# Binding a Micromonosporaceae helix-turn-helix protein

The surface covered by this binder combines two helical stretches of the target, a helix-turn-helix protein from Micromonosporaceae. One stretch lies near each end of the chain, and together they present a hydrophobic patch bordered by charged side chains.

Target sequence: MSGNLPTPYAELADIIASLPLLLREARRTRRLSLRAAAKELGMSFSTVSRIEAGDDCALSNAIAVLRWLDRMPIGGAS

The starting design is a 78-residue minibinder with three helices.

Starting sequence: MSEKEALEFEKRLKAAYRELRKKGELPKKTERKAYRIYREFKESLPKDPKERAKKLKEFAEGLSLAKRLAKRRRKLLS

In silico complex, binder last:
Amino acid sequence: MSGNLPTPYAELADIIASLPLLLREARRTRRLSLRAAAKELGMSFSTVSRIEAGDDCALSNAIAVLRWLDRMPIGGAS
Amino acid sequence: MSEKEALEFEKRLKAAYRELRKKGELPKKTERKAYRIYREFKESLPKDPKERAKKLKEFAEGLSLAKRLAKRRRKLLS
Repeated sequence: MSGNLPTPYAELADIIASLPLLLREARRTRRLSLRAAAKELGMSFSTVSRIEAGDDCALSNAIAVLRWLDRMPIGGAS
Repeated sequence: MSEKEALEFEKRLKAAYRELRKKGELPKKTERKAYRIYREFKESLPKDPKERAKKLKEFAEGLSLAKRLAKRRRKLLS
């Protein structure tokens, strides 16, 4: 399933499965605690912690994390 | 996004989901998540055309983010 995902739903599901790793790596790179990241995301500490732990999250929360990852790019906006 | 463009986008999403189901090329976990995302989003769509177009626009933005982050995921995780 490398880069040949046939649908927008599959692409979203695939990246959402990676959210724990992406969020953890972004916090490390940006040198943010979970609390600091939660403040930037506009989410509770527990909500961000659960997302980073790999718990299921609402679609709206997942999209908010994706926006946060993209808003402060890691390794370039290009 | 106009209401007309939103309607066309919604039709494309339905077609993309049907194609996903037909091909069966995704890992089963990702396929289940894609199906769940489709159901969650479809059930969240309001009947009012203006509100529906707003929701479809938000979803389209999320998909653009997912596509960008999938390309960057390889860089972030490798």

All structures and binding outcomes here are computational predictions, and none comes from an experiment. Each candidate carries substitutions in the binder and is compared with the parent sequence, meaning the best design up to that point.

## The hydrophobic patch and its neighbors

Binder L69 in helix 3 rests against target I15, L66 and L69, while binder A70 only grazes target I15. How does a candidate with L69F and A70V fare?

Result: It ranks worse and is discarded. No reliable binding arrangement emerges, but enlarging two adjacent side chains may crowd the area around target I15.

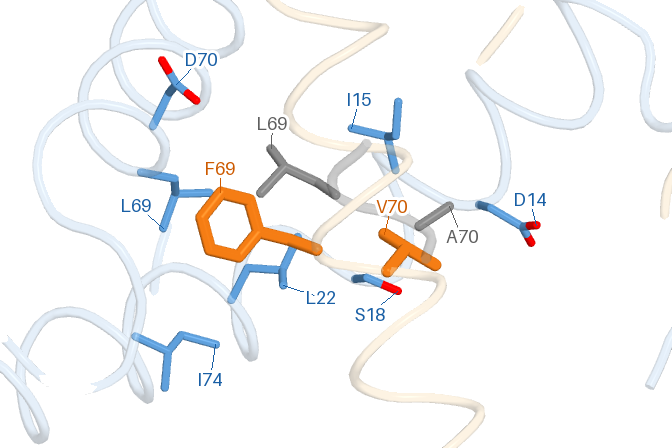
L69F and A70V near target D14, I15, L22 and L69, with old side chains in gray, new ones in orange and target residues in blue. Here and below, any dashes link polar atoms that lie close in one sampled model; a bond that most other predictions lack is treated as absent in the text.

Binder Y17 in helix 1 lies against target Y9, and binder E25, in a loop, has no lasting target contact. What follows from Y17L with E25N?

Result: Predicted affinity is lower. The new contacts are uncertain, though leucine may be a poor replacement for an aromatic ring beside the target's tyrosine.

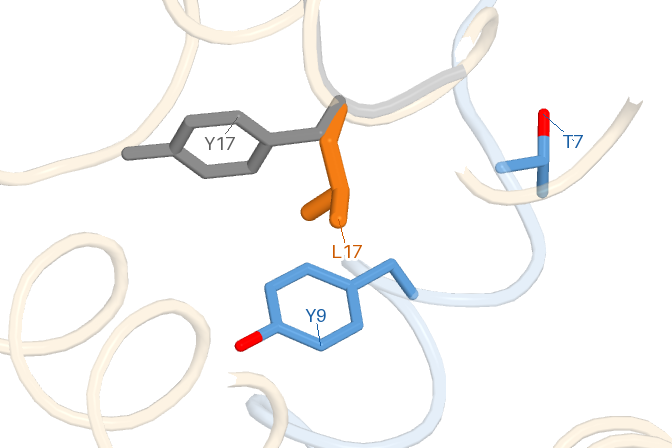
Y17L beside target T7 and Y9.

In helix 3, binder A66 touches target L12, and binder R72 forms a salt bridge with target D70. What do A66G and R72A do together?

Result: They bring a predicted loss, with no dependable model of the complex. Glycine may loosen the helix and alanine cannot pair with a charge, so either could contribute.

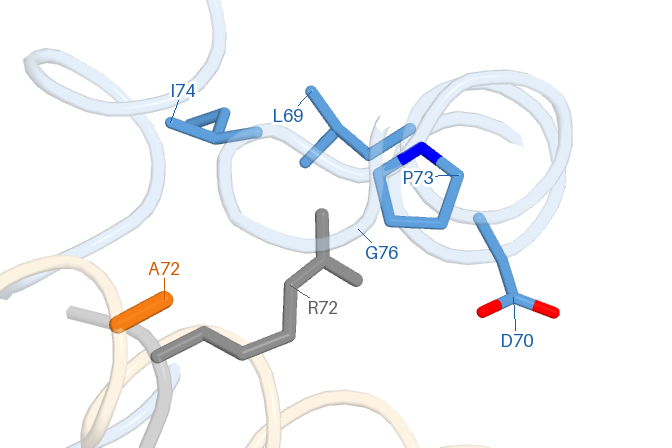
R72A near target L69, D70 and P73.

Binder I37 in helix 2 sits among target L12, A13 and L59. How does I37L perform alongside E25W, at the loop position without a steady partner?

Result: The candidate is inferior by the score, and its placement is unresolved. Leucine keeps the hydrophobic character, so its different branching or the bulky loop tryptophan may be responsible.

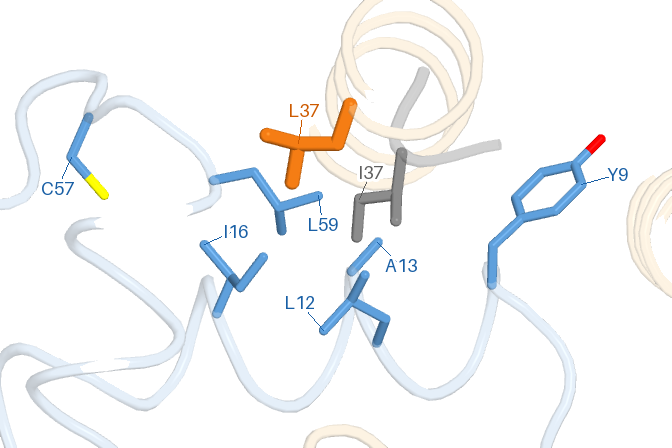
I37L among target L12, A13, I16 and L59.

Binder P27, in the loop, makes no steady contact, whereas binder I37 and A66 both meet target L12. What happens with P27L, I37R and A66M?

Result: The combination ranks worse. Its contacts cannot be assigned, but a charge at position 37 and a long side chain at 66 could each disturb close hydrophobic packing.

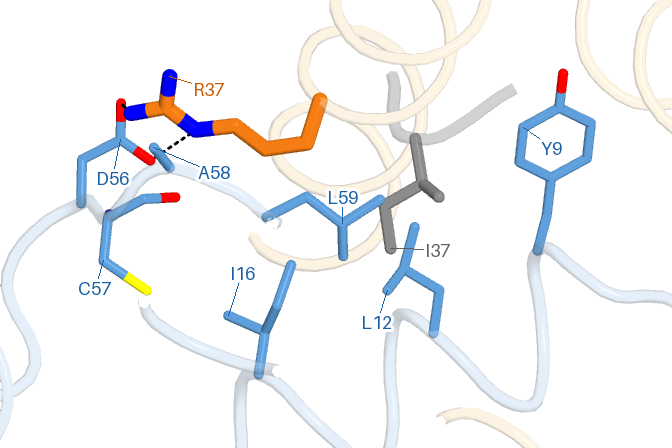
I37R near target L12, I16, D56 and L59.

## The charged border

Binder A34 touches target Y9, and binder A70 grazes target I15. Binder R73 forms a salt bridge with target D14, hydrogen-bonds to that residue's backbone and to target S18, and leans on target I15 and L22. How do A34F, A70D and R73K fare?

Result: Predicted affinity falls, and no clear binding mode appears. Lysine may not reproduce arginine's network, and aspartate could be repelled by target E11 and D14.

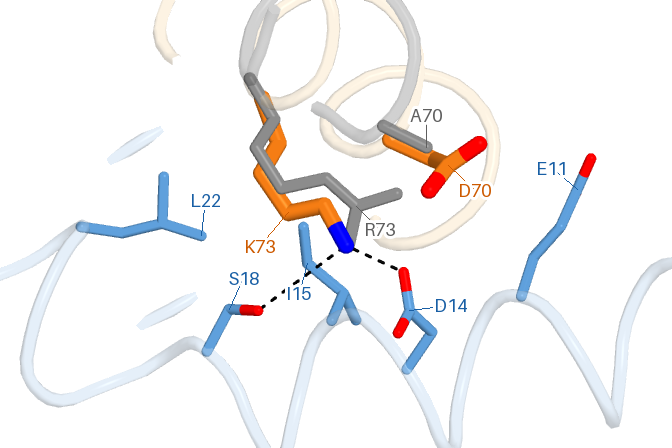
R73K and A70D near target E11, D14, I15 and S18.

Binder R68 pairs with the negative charge of target D70, while binder E25 lacks a regular partner. What is the effect of E25Y with R68Q?

Result: This candidate ranks below the parent sequence. Giving up the salt bridge is a plausible cost, although the modelled complex is too uncertain to confirm it.

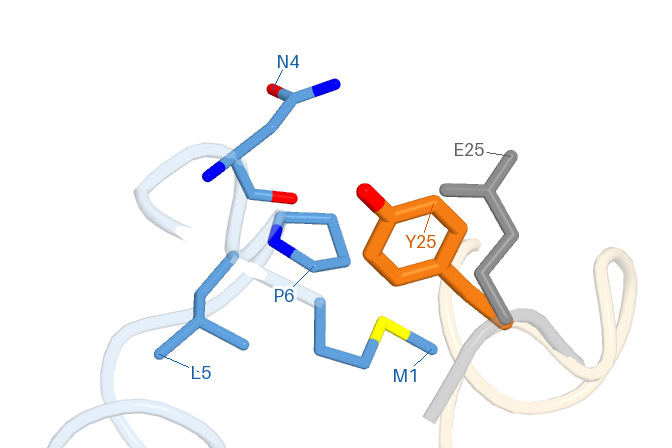
E25Y, laid onto the earlier design's pose, near target M1, N4, L5 and P6.

Binder E40 hydrogen-bonds to the backbone of target L59, binder K67 lies against target E11, and binder K75 has no persistent contact. What comes of E40A, K67Y and K75N?

Result: A predicted loss leaves the starting design as the parent sequence. The binder's position is unclear, but alanine cannot make the side-chain hydrogen bond that glutamate can, which may matter.

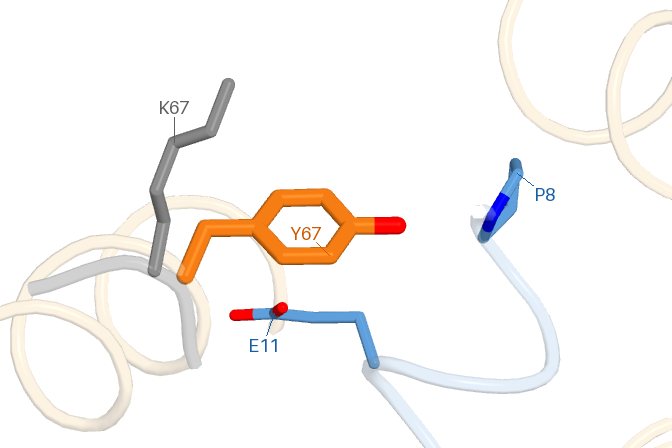
K67Y beside target P8 and E11.

## Around target Y9 and A13

Binder A16 touches target T7 and P8, binder K33 touches target A13, and binder G62 skims target L12, I63 and L66. How does a candidate with A16E, K33A and G62A compare?

Result: It ranks far better, and all three substitutions enter the parent sequence. Binder E16 keeps its neighbors and adds packing and a backbone hydrogen bond at target Y9. Binder A33 meets target A13 and A17, and binder A62 settles against target I63.

Glutamate may cap the start of the target helix, where backbone NH groups lack partners, while alanine probably steadies helix 3 better than glycine. Their separate contributions are unknown.

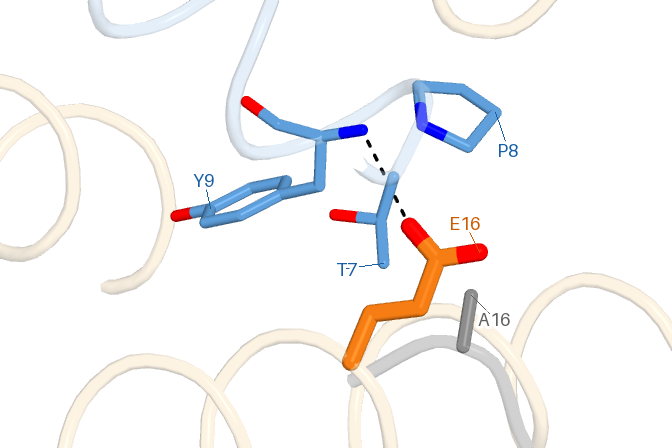
A16E beside target T7, P8 and Y9.

Binder T30 now contacts target A13 and D14, binder I37 contacts target Y9, L12, A13 and I16, and binder L63 contacts target P8 and L12. What do T30P, I37V and L63F produce?

Result: The predicted loss is large, and no trustworthy arrangement is found. Proline could distort helix 2, valine could leave a gap, and phenylalanine could be too bulky.

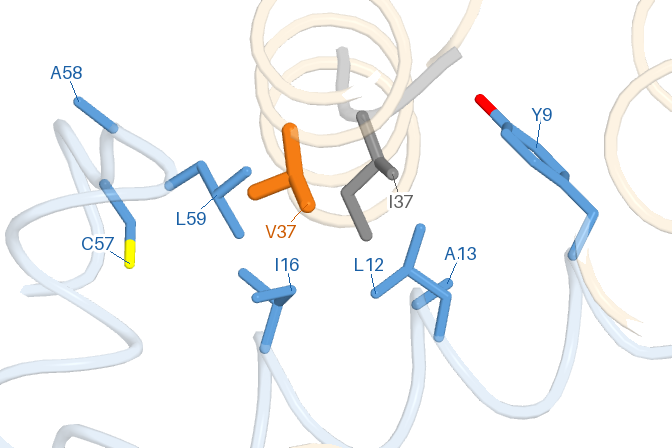
I37V among target Y9, L12, A13 and I16.

Binder E16 hydrogen-bonds to the backbone of target Y9, a residue that binder I37 also touches. How do E16H and I37F perform?

Result: The candidate is far inferior by the score. Its contacts are unresolved, but histidine may be a poorer partner than a carboxylate for the start of a helix. The effect of phenylalanine cannot be separated out.

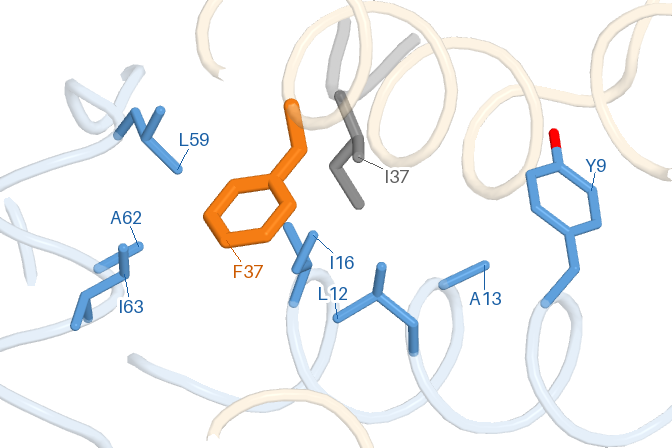
I37F near target Y9, L12, I16 and L59.

## Helices 2 and 3 across the target face

Binder R36 forms a salt bridge with target D56 and a hydrogen bond to the backbone of target C57. Binder L65 lies against target L66, R67 and D70. What follows from R36Y with L65I?

Result: Predicted affinity is higher, and both substitutions are carried forward. Binder Y36 only brushes target D56, while binder I65 keeps the same partners as leucine. Nearby, binder L69 trades target L66 for target I15. With polar bonds lost, the contacts do not explain the gain.

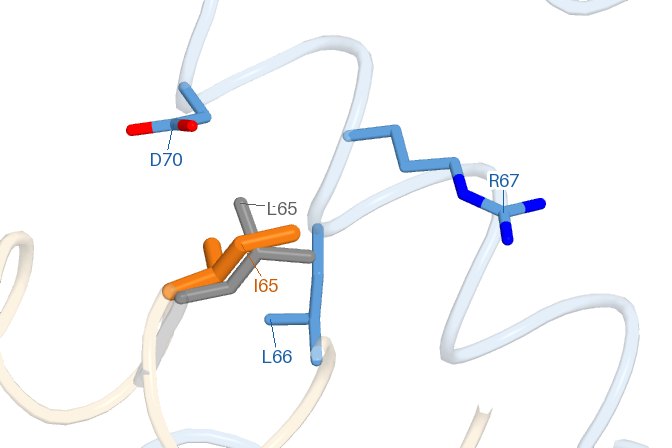
L65I beside target L66, R67 and D70.

Binder A33 sits against target A13 and A17, and binder A66 against target L12 and I15. How does the pair A33G and A66T fare?

Result: It ranks far worse. Binder G33 hardly reaches the target, and binder T30 loses its packing against target A13 and D14. Binder T66 keeps target I15 but exchanges target L12 for L66. Alanine may suit both sites because it favors helices and fits tight spaces.

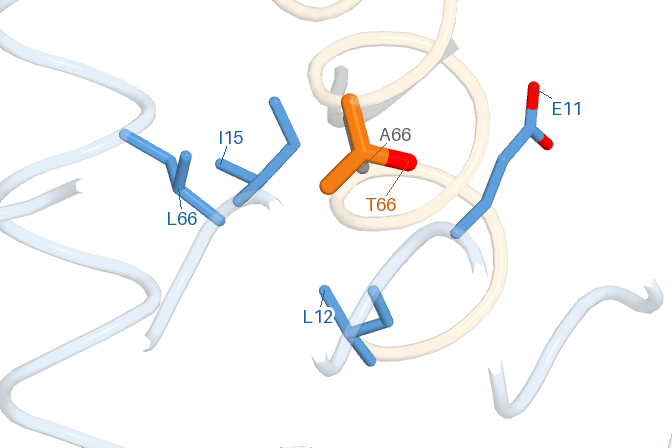
A66T among target E11, L12, I15 and L66.

Binder E58 and E61 both form salt bridges with target R67, and E58 also touches target I63. What happens with E58R and E61P?

Result: Predicted affinity is far lower, with no convincing docked structure. Arginine probably repels target R67, and proline removes another negative charge while possibly kinking helix 3.

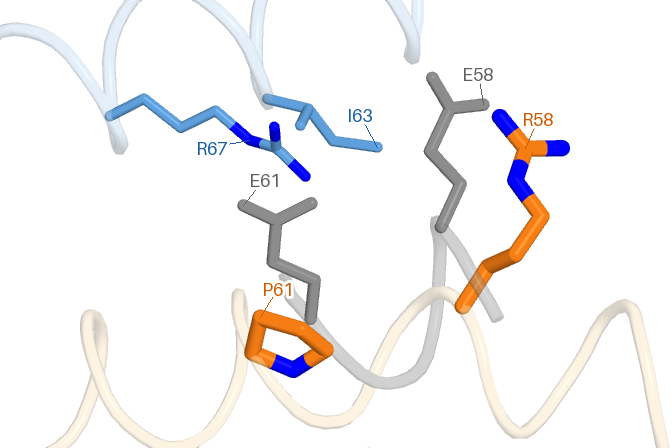
E58R and E61P near target I63 and R67.

Binder L63 nestles against target P8 and L12, and binder R68 pairs with target D70. What is the effect of L63F with R68K?

Result: There is a large predicted loss. Binder K68 preserves the salt bridge, but the binder shifts, F63 moves onto target I15, and binder E16 loses its hydrogen bond to target Y9. Both candidates containing L63F fare badly, suggesting that the ring fits poorly, though neither tests it alone.

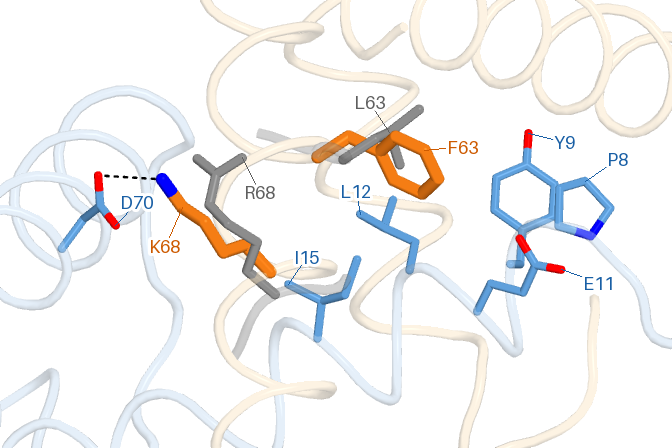
L63F and R68K with target P8, L12, I15 and D70.

Binder L26, in the loop, lightly touches target A10, while binder A70 rests on target E11 and I15. How do L26M and A70Q compare with the parent sequence?

Result: They rank worse. Binder M26 finds no steady partner, and binder Q70 keeps target I15 and hydrogen-bonds to target D14. The binder also shifts, losing the E16 hydrogen bond and Y17 packing at target Y9, which may outweigh the new bond.

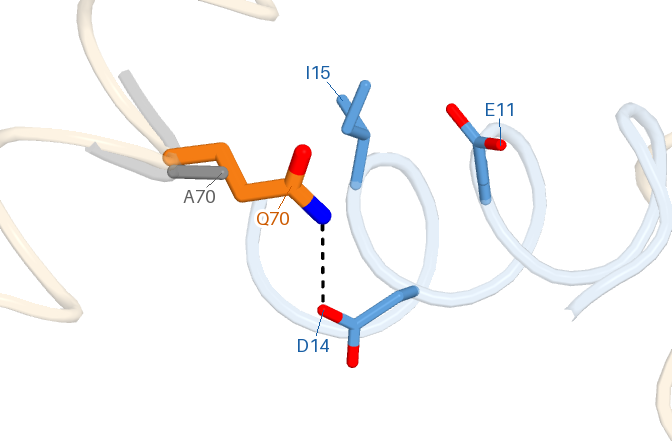
A70Q beside target E11, D14 and I15.

Binder T30 touches target A13 and hydrogen-bonds to target D14, binder R32 pairs with target D56, and binder A66 meets target L12 and I15. What comes of T30G, R32K and A66S?

Result: By the score, this candidate is far inferior. Binder G30 has no lasting contact, K32 lacks the salt bridge, and S66 retains only target I15. Reduced packing and the lost charge pair probably both contribute.

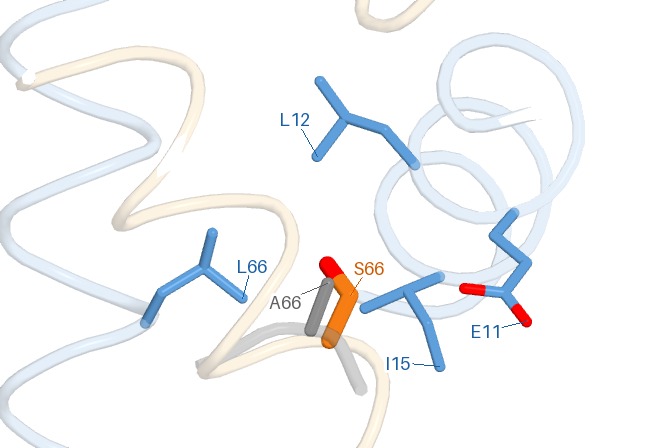
A66S among target E11, L12, I15 and L66.

Binder T30 lies against target A13 and D14, hydrogen-bonding to the latter, and binder I37 touches target Y9, A13 and I16. How do T30V and I37Y perform?

Result: They give a predicted gain and join the parent sequence. Binder V30 keeps the packing without the hydrogen bond. Binder Y37 reaches target I16, C57, L59 and A62, and hydrogen-bonds to the backbone of target C57.

A ring tipped with a hydroxyl may explain why tyrosine differs from leucine, arginine, valine and phenylalanine here, although each came with different accompanying substitutions.

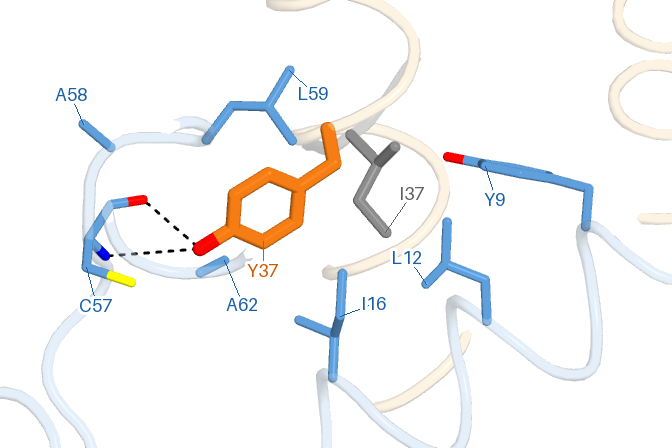
I37Y among target I16, C57, L59 and A62.

## The outer edges of the interface

Binder E16 contacts target T7, P8 and Y9, including the backbone hydrogen bond, while binder R72 only skims the region from target L69 to I74. What follows from E16H with R72G?

Result: The candidate ranks far worse and cannot be placed reliably. This second large predicted loss involving E16H points to the value of glutamate, although glycine could also weaken helix 3.

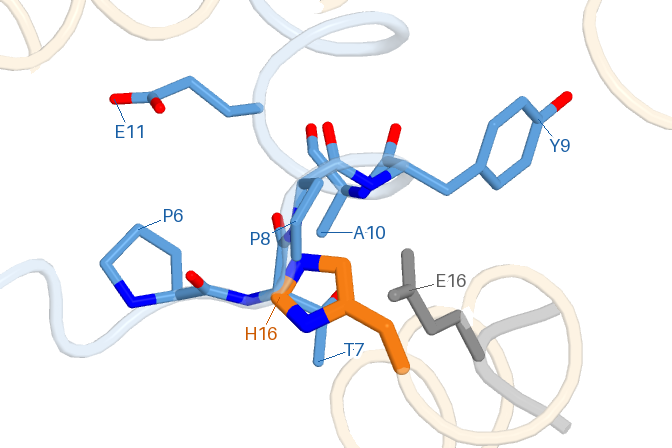
E16H, laid onto the earlier design's pose, near target T7, P8 and Y9.

## The whole interface

The best design carries A16E, T30V, K33A, R36Y, I37Y, G62A and L65I. It ranks far better than the start, and its interface is predicted with confidence.

Final sequence: MSEKEALEFEKRLKAEYRELRKKGELPKKVERAAYYYYREFKESLPKDPKERAKKLKEFAEALSIAKRLAKRRRKLLS

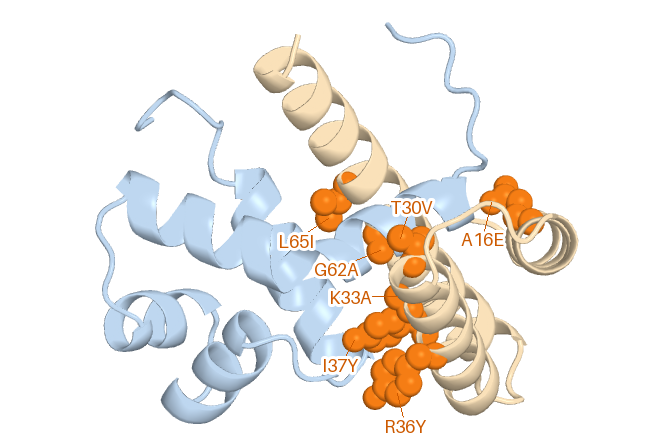
The final complex, with the target in pale blue, the binder in pale orange and side chains that differ from the start as orange spheres.

The predictions favor a binder that surrounds target Y9 with nonpolar and aromatic side chains, here L13, Y17, A34, Y38, F59 and L63. Binder I65 and L69 extend the hydrophobic contact to target L66 and I15. Alanine appears to suit binder positions 33, 62, 66 and 70, probably because the helices approach closely, and valine serves at position 30.

They also favor side chains that hydrogen-bond to the target's backbone: binder E16 to target Y9, binder Y37 to target C57, and binder E40 to target L59. Around the border, the modelled charges are complementary. Binder E58 and E61 face target R67, while binder R32, R68 and R74 face target D56, D70 and E11, respectively.

Because every candidate combines substitutions, the cautions are inferences. The predictions disfavor glycine or proline in the contacting helices, histidine at binder position 16, phenylalanine at 63, replacement of the alanines at 66 and 70, and a positive charge opposite target R67.